# Redesigning a nanobody against the protease Prp

The nanobody covers a patch of the ribosomal processing cysteine protease Prp, from Bacteria candidate phyla, where a helix lies beside a stretch of strand. The surface mixes hydrophobic side chains with glutamates and exposed backbone. All structures and binding effects here are computed, not measured.

Target sequence: MVEVFFPRPVGTRLRLKVTGHARADTKGKDPVCAAVSALVQIFLGGMEREVQATVEGIFEEGLCDVQVAVKPSRQAEFTAISRVFRFGFEKLAQDYPSHIRIVN

Starting nanobody: QVQLQESGGGLVQAGGSLRLSCAASGNTSNIYYMGWYRQAPGKERELVAGISRGGSAVYADSVKGRFTISRDNAKNTVYLQMNSLKPEDTAVYYCAVLVRKGRGDFQLSKYWGQGTQVTVSS

Predicted starting complex, target first:
Amino acid sequence: MVEVFFPRPVGTRLRLKVTGHARADTKGKDPVCAAVSALVQIFLGGMEREVQATVEGIFEEGLCDVQVAVKPSRQAEFTAISRVFRFGFEKLAQDYPSHIRIVN
Amino acid sequence: QVQLQESGGGLVQAGGSLRLSCAASGNTSNIYYMGWYRQAPGKERELVAGISRGGSAVYADSVKGRFTISRDNAKNTVYLQMNSLKPEDTAVYYCAVLVRKGRGDFQLSKYWGQGTQVTVSS
Repeated sequence: MVEVFFPRPVGTRLRLKVTGHARADTKGKDPVCAAVSALVQIFLGGMEREVQATVEGIFEEGLCDVQVAVKPSRQAEFTAISRVFRFGFEKLAQDYPSHIRIVN
Repeated sequence: QVQLQESGGGLVQAGGSLRLSCAASGNTSNIYYMGWYRQAPGKERELVAGISRGGSAVYADSVKGRFTISRDNAKNTVYLQMNSLKPEDTAVYYCAVLVRKGRGDFQLSKYWGQGTQVTVSS
């Protein structure tokens, strides 16, 4: 089970937490984990590139827990991008309910 | 390319302390995350502790309250202070770092050290 914590932003800040990446070795193949990982990486990289977000946090096998922040002048864009990606995670959880759960 | 040099391992009696160090060299400007892992004989390599650039830390349950991870970003060095050591802590301890390829690229490359032996005698 992959758990995704993706709340609405508080002003210029958002915490993203994803737990349940279970595999340390490279032999495991899990298309659900791959899809979640792709959304996380595109979200973080996109925020950094497009709105000059800062990303700080923890990356380990089975744990991603990061804070994303932007300058106030980028808050509207930050909010819009966050809504798109929250829909993406919600859609994955809807499509794979036995593998992905949204937590709030 | 990043190279890692661990130091500080050795033999210690149960209840004792050791401090491990891992210095990163080479192309170190994009080190994002540093961690300590260990592998005991006959077991899989496991996370001991990890620390982000900003100082956020995570610990394995078996070491919480006994081990402390810290880092010096200016020296690209990570430390593991190990207190109240137990024979069960006996393992090869490995340093690892996660390096970003560039701005906007959040795929990370992991580099491993060669390991340092920690032996805790009863």

Numbering is sequential along each chain, without an antibody scheme. At the start, the binder's CDR1, CDR2 and framework meet the target strand around Glu56 to Glu60, while CDR3 reaches Gln41, Leu44 and Glu48 on the target helix. Each mutant is made from, and compared with, the best design so far.

## G50S

G50S is predicted to impair binding. The binder's Gly50, in CDR2, makes no steady target contact, and the mutant yields no reliable model of the complex. There may be too little room for a side chain here, but contacts cannot confirm that. Glycine stays.

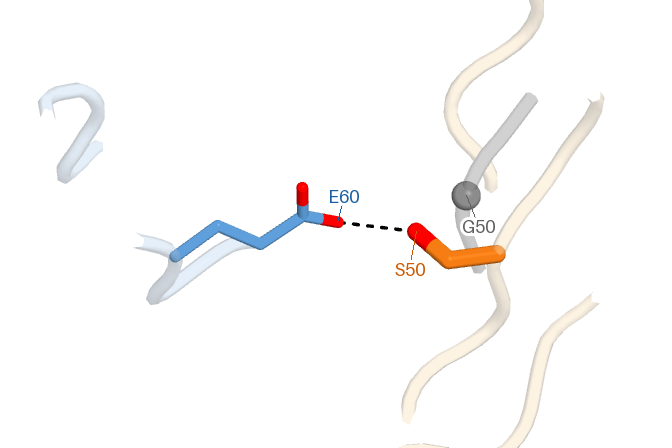
G50S near target Glu60, with the old side chain gray, the new one orange and target residues blue. Only one of the repeated predictions is pictured each time, with dashes for its possible hydrogen bonds; the text follows the consensus of the predictions, so the two can differ.

## Q107I

Q107I leaves predicted binding about the same. In CDR3, glutamine hydrogen-bonds to target Gln41, which the nonpolar isoleucine only grazes. Binder Tyr32 also loses its hydrogen bond to the backbone of target Gly57. Neither bond seems essential, and the replacement is not kept.

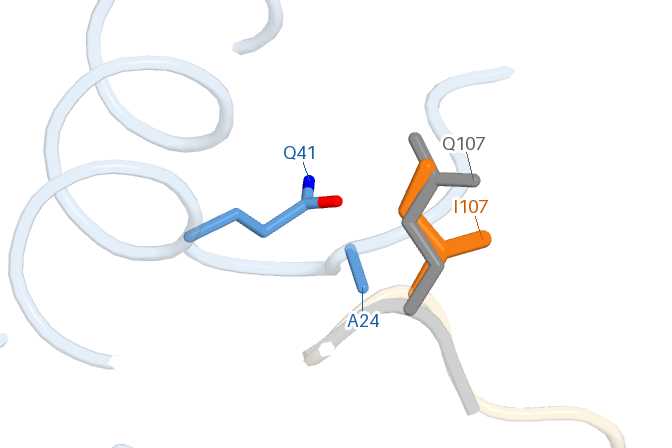
Q107I with target Ala24 and Gln41.

## V58Y and F106S

The mutant carrying V58Y and F106S underperforms in silico. Binder Val58 in CDR2 rests against target Ile58 and Leu63, and binder Phe106 in CDR3 covers target Leu44, Val55 and Phe59. With both replaced, no dependable pose emerges. Serine probably leaves a hydrophobic gap, but the two effects cannot be separated, and both replacements are dropped.

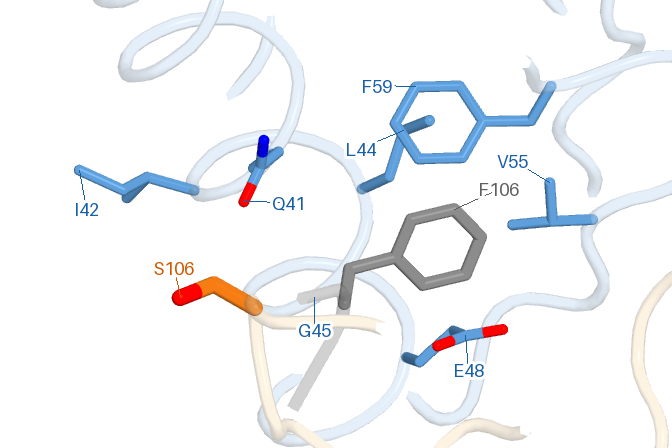
F106S with target residues including Leu44, Val55 and Phe59.

## A57V and Q107K

Together, A57V and Q107K are predicted to stabilize the complex. The CDR2 valine brushes target Ile58, where alanine had no steady contact, and the lysine gives up the hydrogen bond to target Gln41, retaining only a light touch.

Elsewhere, binder Lys110 gains a salt bridge to target Glu60 and binder Phe106 meets target Gly45, while binder Leu47 leaves target Glu60. The benefit may be indirect and cannot be assigned to either replacement. This mutant becomes the best design so far.

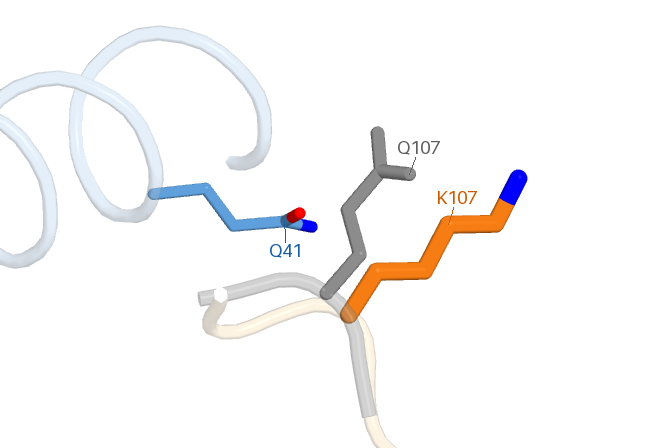
Q107K beside target Gln41.

## Y32L

With Y32L, the nanobody is predicted to bind worse. Leucine preserves this CDR1 position's packing on target Phe59 but cannot hydrogen-bond to the backbone of target Gly57. Binder Tyr33 and Leu98 gain contact with target Phe59, yet binder Gly104 loses its bond to target Glu48, and binder Phe106 slips off target Leu44 and Gly45. A looser hold on the helix may be the cost. Tyrosine is retained.

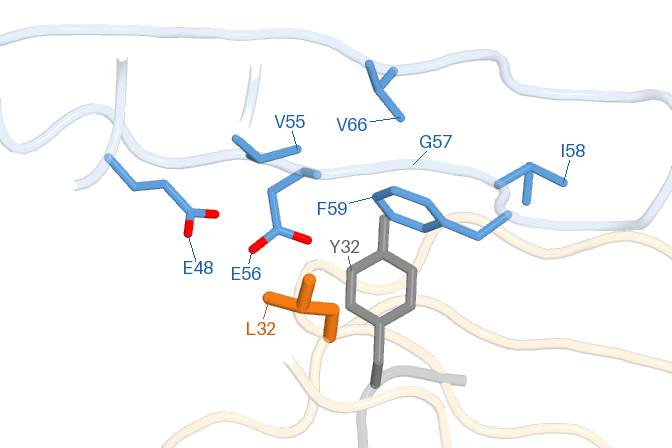
Y32L with target residues including Gly57 and Phe59.

## D105T

D105T is predicted to improve binding. The CDR3 aspartate only skims target Glu48, a like charge, whereas threonine nestles against target Gln41. Binder Phe106 gains a backbone-to-backbone hydrogen bond with that glutamine, although binder Arg103 and Gly104 let go of target Glu48. Binder Tyr32 shifts from target Phe59 to Val55.

Removing a negative charge and adding a small branched side chain plausibly seats the loop better on the helix. The replacement is carried forward.

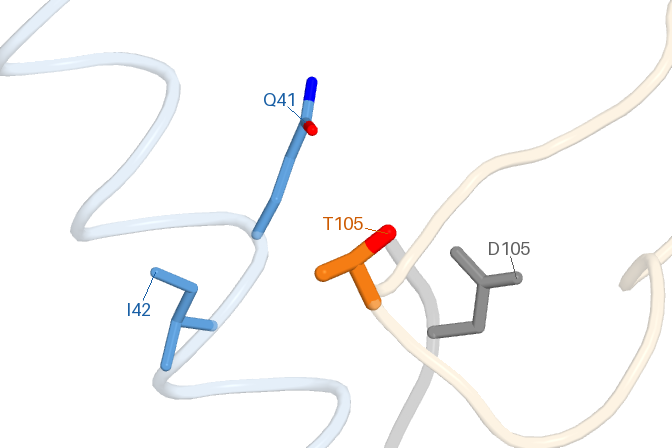
D105T with target Gln41 and Ile42, the old binder laid onto the new pose.

## Y33Q

The Y33Q mutant outperforms the best design so far in silico. The CDR1 tyrosine lies across target Ile58, Phe59 and Glu60, hydrogen-bonding to the glutamate. Glutamine keeps that bond and the Ile58 packing, and adds a hydrogen bond to the backbone of target Phe59. Binder Val58 also settles onto target Leu63, while binder Tyr32 leaves target Val55.

A flexible amide, able to donate and accept hydrogen bonds, seems to suit this exposed backbone better than a ring. Gln33 joins the design.

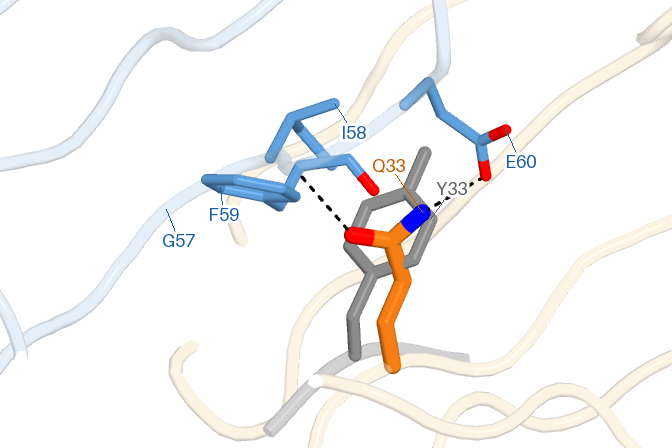
Y33Q along target Gly57, Ile58, Phe59 and Glu60.

## T105G

T105G is predicted to destabilize the complex. Binder Thr105 now packs against target Gln41 and Ile42, whereas glycine makes only glancing contact with target Gln41 and Gly45. Glycine is uncharged too, so threonine's value likely includes the space it fills. Threonine stays.

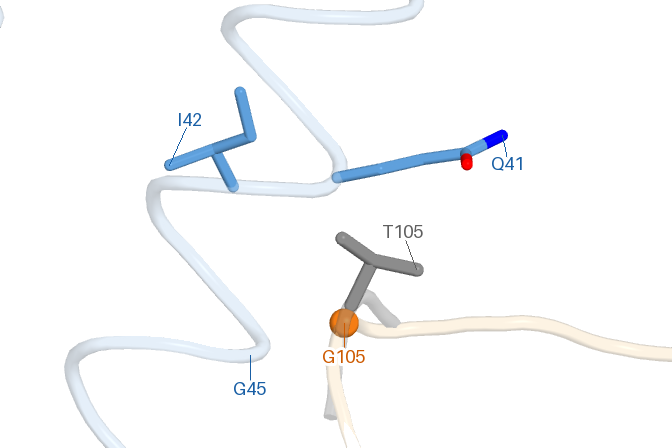
T105G with target Gln41, Ile42 and Gly45.

## T105S and F106V

Combining T105S with F106V is predicted to impair binding severely. Serine holds no steady target contact. Valine merely brushes target Gln41 and Ile42, giving up phenylalanine's backbone bond to Gln41 and its broad coverage of target Leu44, Glu48, Val55 and Phe59. Binder Tyr32 moves from target Gly57 to Glu48, and binder Val58 leaves target Leu63.

Shrinking both residues seems to unseat CDR3, though their separate shares are unknown. Neither replacement is kept.

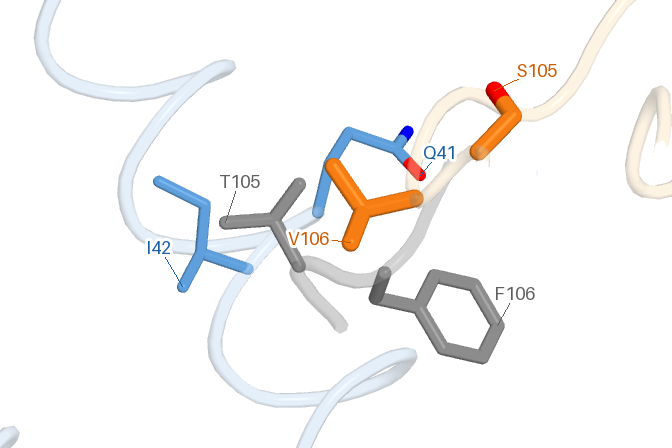
T105S and F106V with target Gln41 and Ile42, the old binder laid onto the new pose.

## V58Y

On its own, V58Y underperforms in silico. Tyrosine covers target Ile58 and Leu63 just as valine does, but binder Thr105 loses its packing on target Gln41. The larger ring may nudge the whole nanobody without finding a new partner. Valine remains.

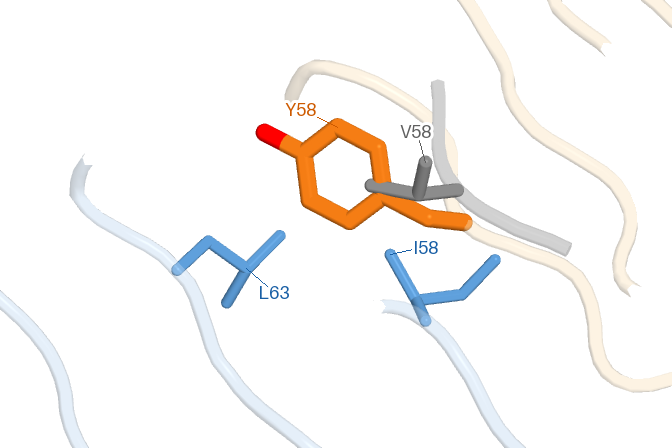
V58Y against target Ile58 and Leu63.

## R53K

R53K makes no appreciable difference to predicted binding. Both positively charged side chains only graze target Glu56 from CDR2, so the exchange has little to disturb. The design keeps arginine.

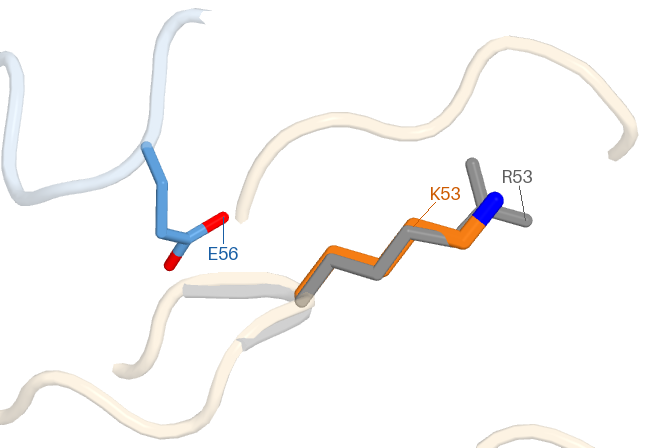
R53K near target Glu56.

## V57T

Predicted binding is essentially unchanged by V57T. Threonine resembles valine in shape, and both sit just within reach of target Ile58. This peripheral CDR2 position appears to tolerate a hydroxyl, but the replacement is not adopted.

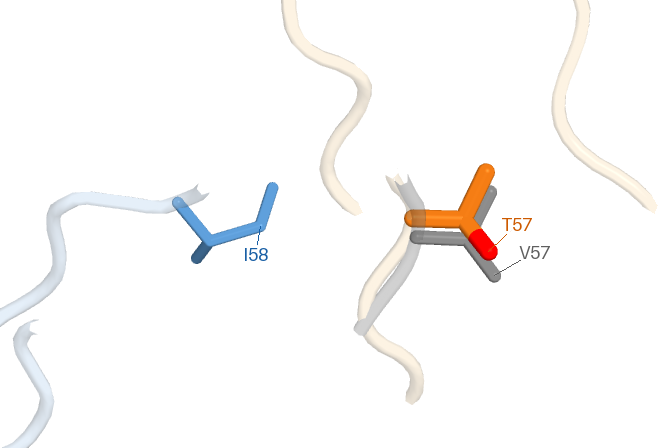
V57T near target Ile58.

## Y32M

The Y32M mutant performs on a par with the best design so far in silico. Methionine loses tyrosine's packing and backbone bond at target Gly57 and only lightly touches target Val55. The salt bridge from binder Lys110 to target Glu60 also goes, while binder Leu98 gains packing on target Phe59.

That gain may compensate, although it also appears with Y32L, so contacts do not fully explain the tolerance. Tyrosine stays.

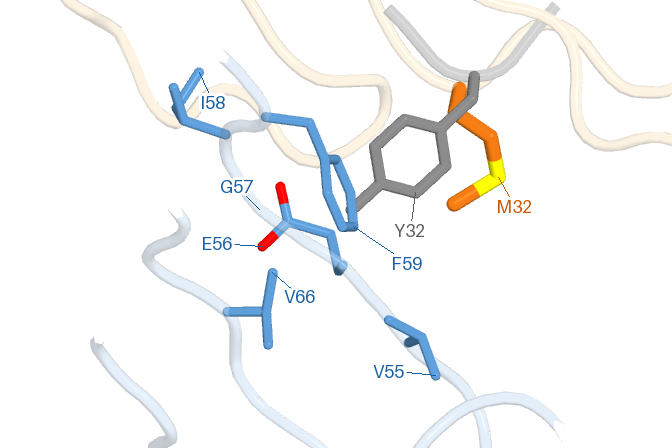
Y32M with target residues including Val55, Gly57 and Phe59.

## S52F and R100A

Paired, S52F and R100A are predicted to destabilize the complex greatly. Binder Ser52 in CDR2 hydrogen-bonds to target Glu56 and sits against Gly57, while binder Arg100 in CDR3 forms a salt bridge with target Glu48. The new side chains can make neither polar interaction, and no credible pose is found. Crowding, lost charge pairing or both could be responsible. The pair is discarded.

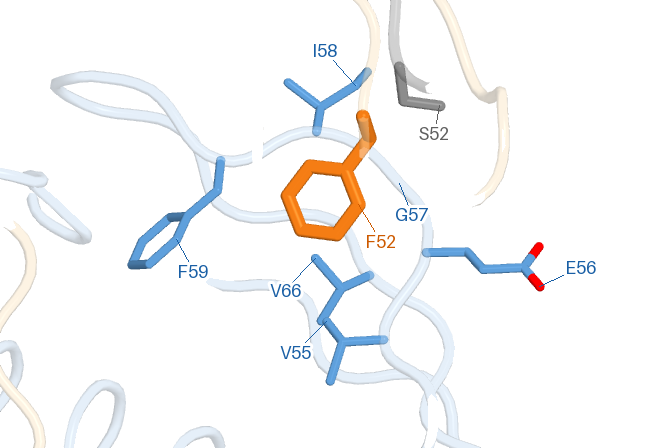
S52F with target residues including Glu56 and Gly57.

## Y32N

Y32N is predicted to bind worse. Asparagine only skims target Gly57 and Phe59, without tyrosine's backbone bond. Binder Thr105 loses its packing on target Gln41, and binder Lys110 its salt bridge to target Glu60.

Methionine is tolerated without that backbone bond, so side-chain length may matter more, with leucine and asparagine both falling short. The replacement is set aside.

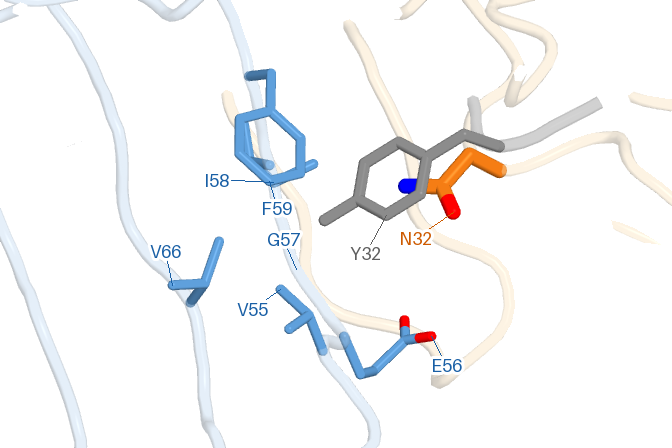
Y32N with target residues including Gly57 and Phe59.

## S52Y and L108F

The mutant with S52Y and L108F underperforms by a wide margin in silico. In CDR3, phenylalanine meets target Phe59 as leucine does. Tyrosine abandons serine's bond to target Glu56, spreading from target Gly57 to Glu60 and hydrogen-bonding there. Meanwhile, binder Gln33 leaves target Ile58, binder Gly54 loses its backbone bond to target Glu56, and binder Val58 leaves target Leu63.

The bulky ring probably displaces its neighbors, though L108F may contribute. Neither replacement is retained.

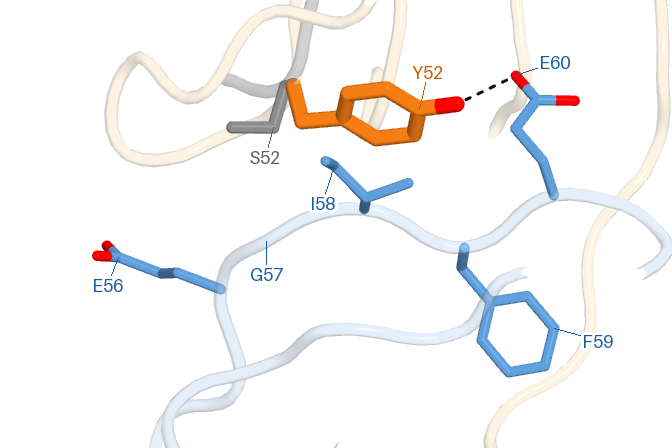
S52Y along target Glu56 to Glu60.

## The resulting design

The best design overall carries Y33Q, A57V, D105T and Q107K. It is predicted to bind far better than the starting nanobody, with moderate confidence in the modelled interface.

Final nanobody: QVQLQESGGGLVQAGGSLRLSCAASGNTSNIYQMGWYRQAPGKERELVAGISRGGSVVYADSVKGRFTISRDNAKNTVYLQMNSLKPEDTAVYYCAVLVRKGRGTFKLSKYWGQGTQVTVSS

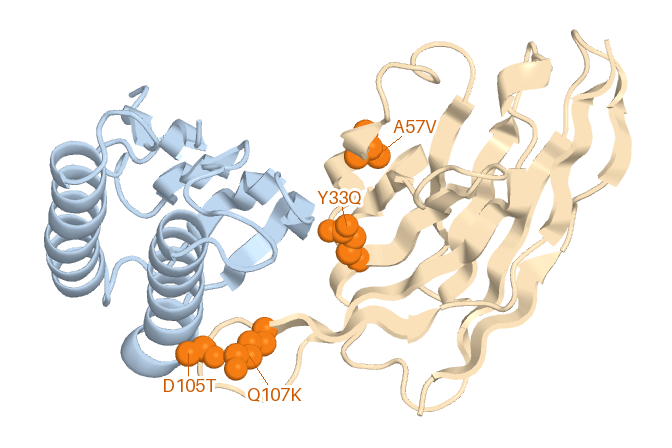
The final complex, with the target pale blue, the binder pale orange and side chains that differ from the start as orange spheres.

## What this target wants from a binder

Along the target strand, the predictions favor polar groups that fit closely. Binder Gln33 bonds to the backbone of target Phe59 and to Glu60, which binder Tyr37 and Lys110 also engage. Binder Ser52 and Gly54 hold target Glu56, and a compact hydrophobic residue at binder position 58 suits target Ile58 and Leu63. Binder position 32 fares best with a long side chain, tyrosine or methionine.

At the target helix, they favor threonine at binder position 105 against target Gln41 and Ile42. Beside it, the large ring of binder Phe106 bridges target Leu44, Val55 and Phe59, and the positive charge of binder Arg100 pairs with target Glu48. Binder positions 53, 57 and 107 appear more permissive.

The predictions disfavor serine at binder position 50, aspartate or glycine at 105, leucine or asparagine at 32, and tyrosine at 58. Aromatic rings at 52, smaller residues at 106 and removal of the charge at 100 also look risky, although each is seen only alongside another replacement.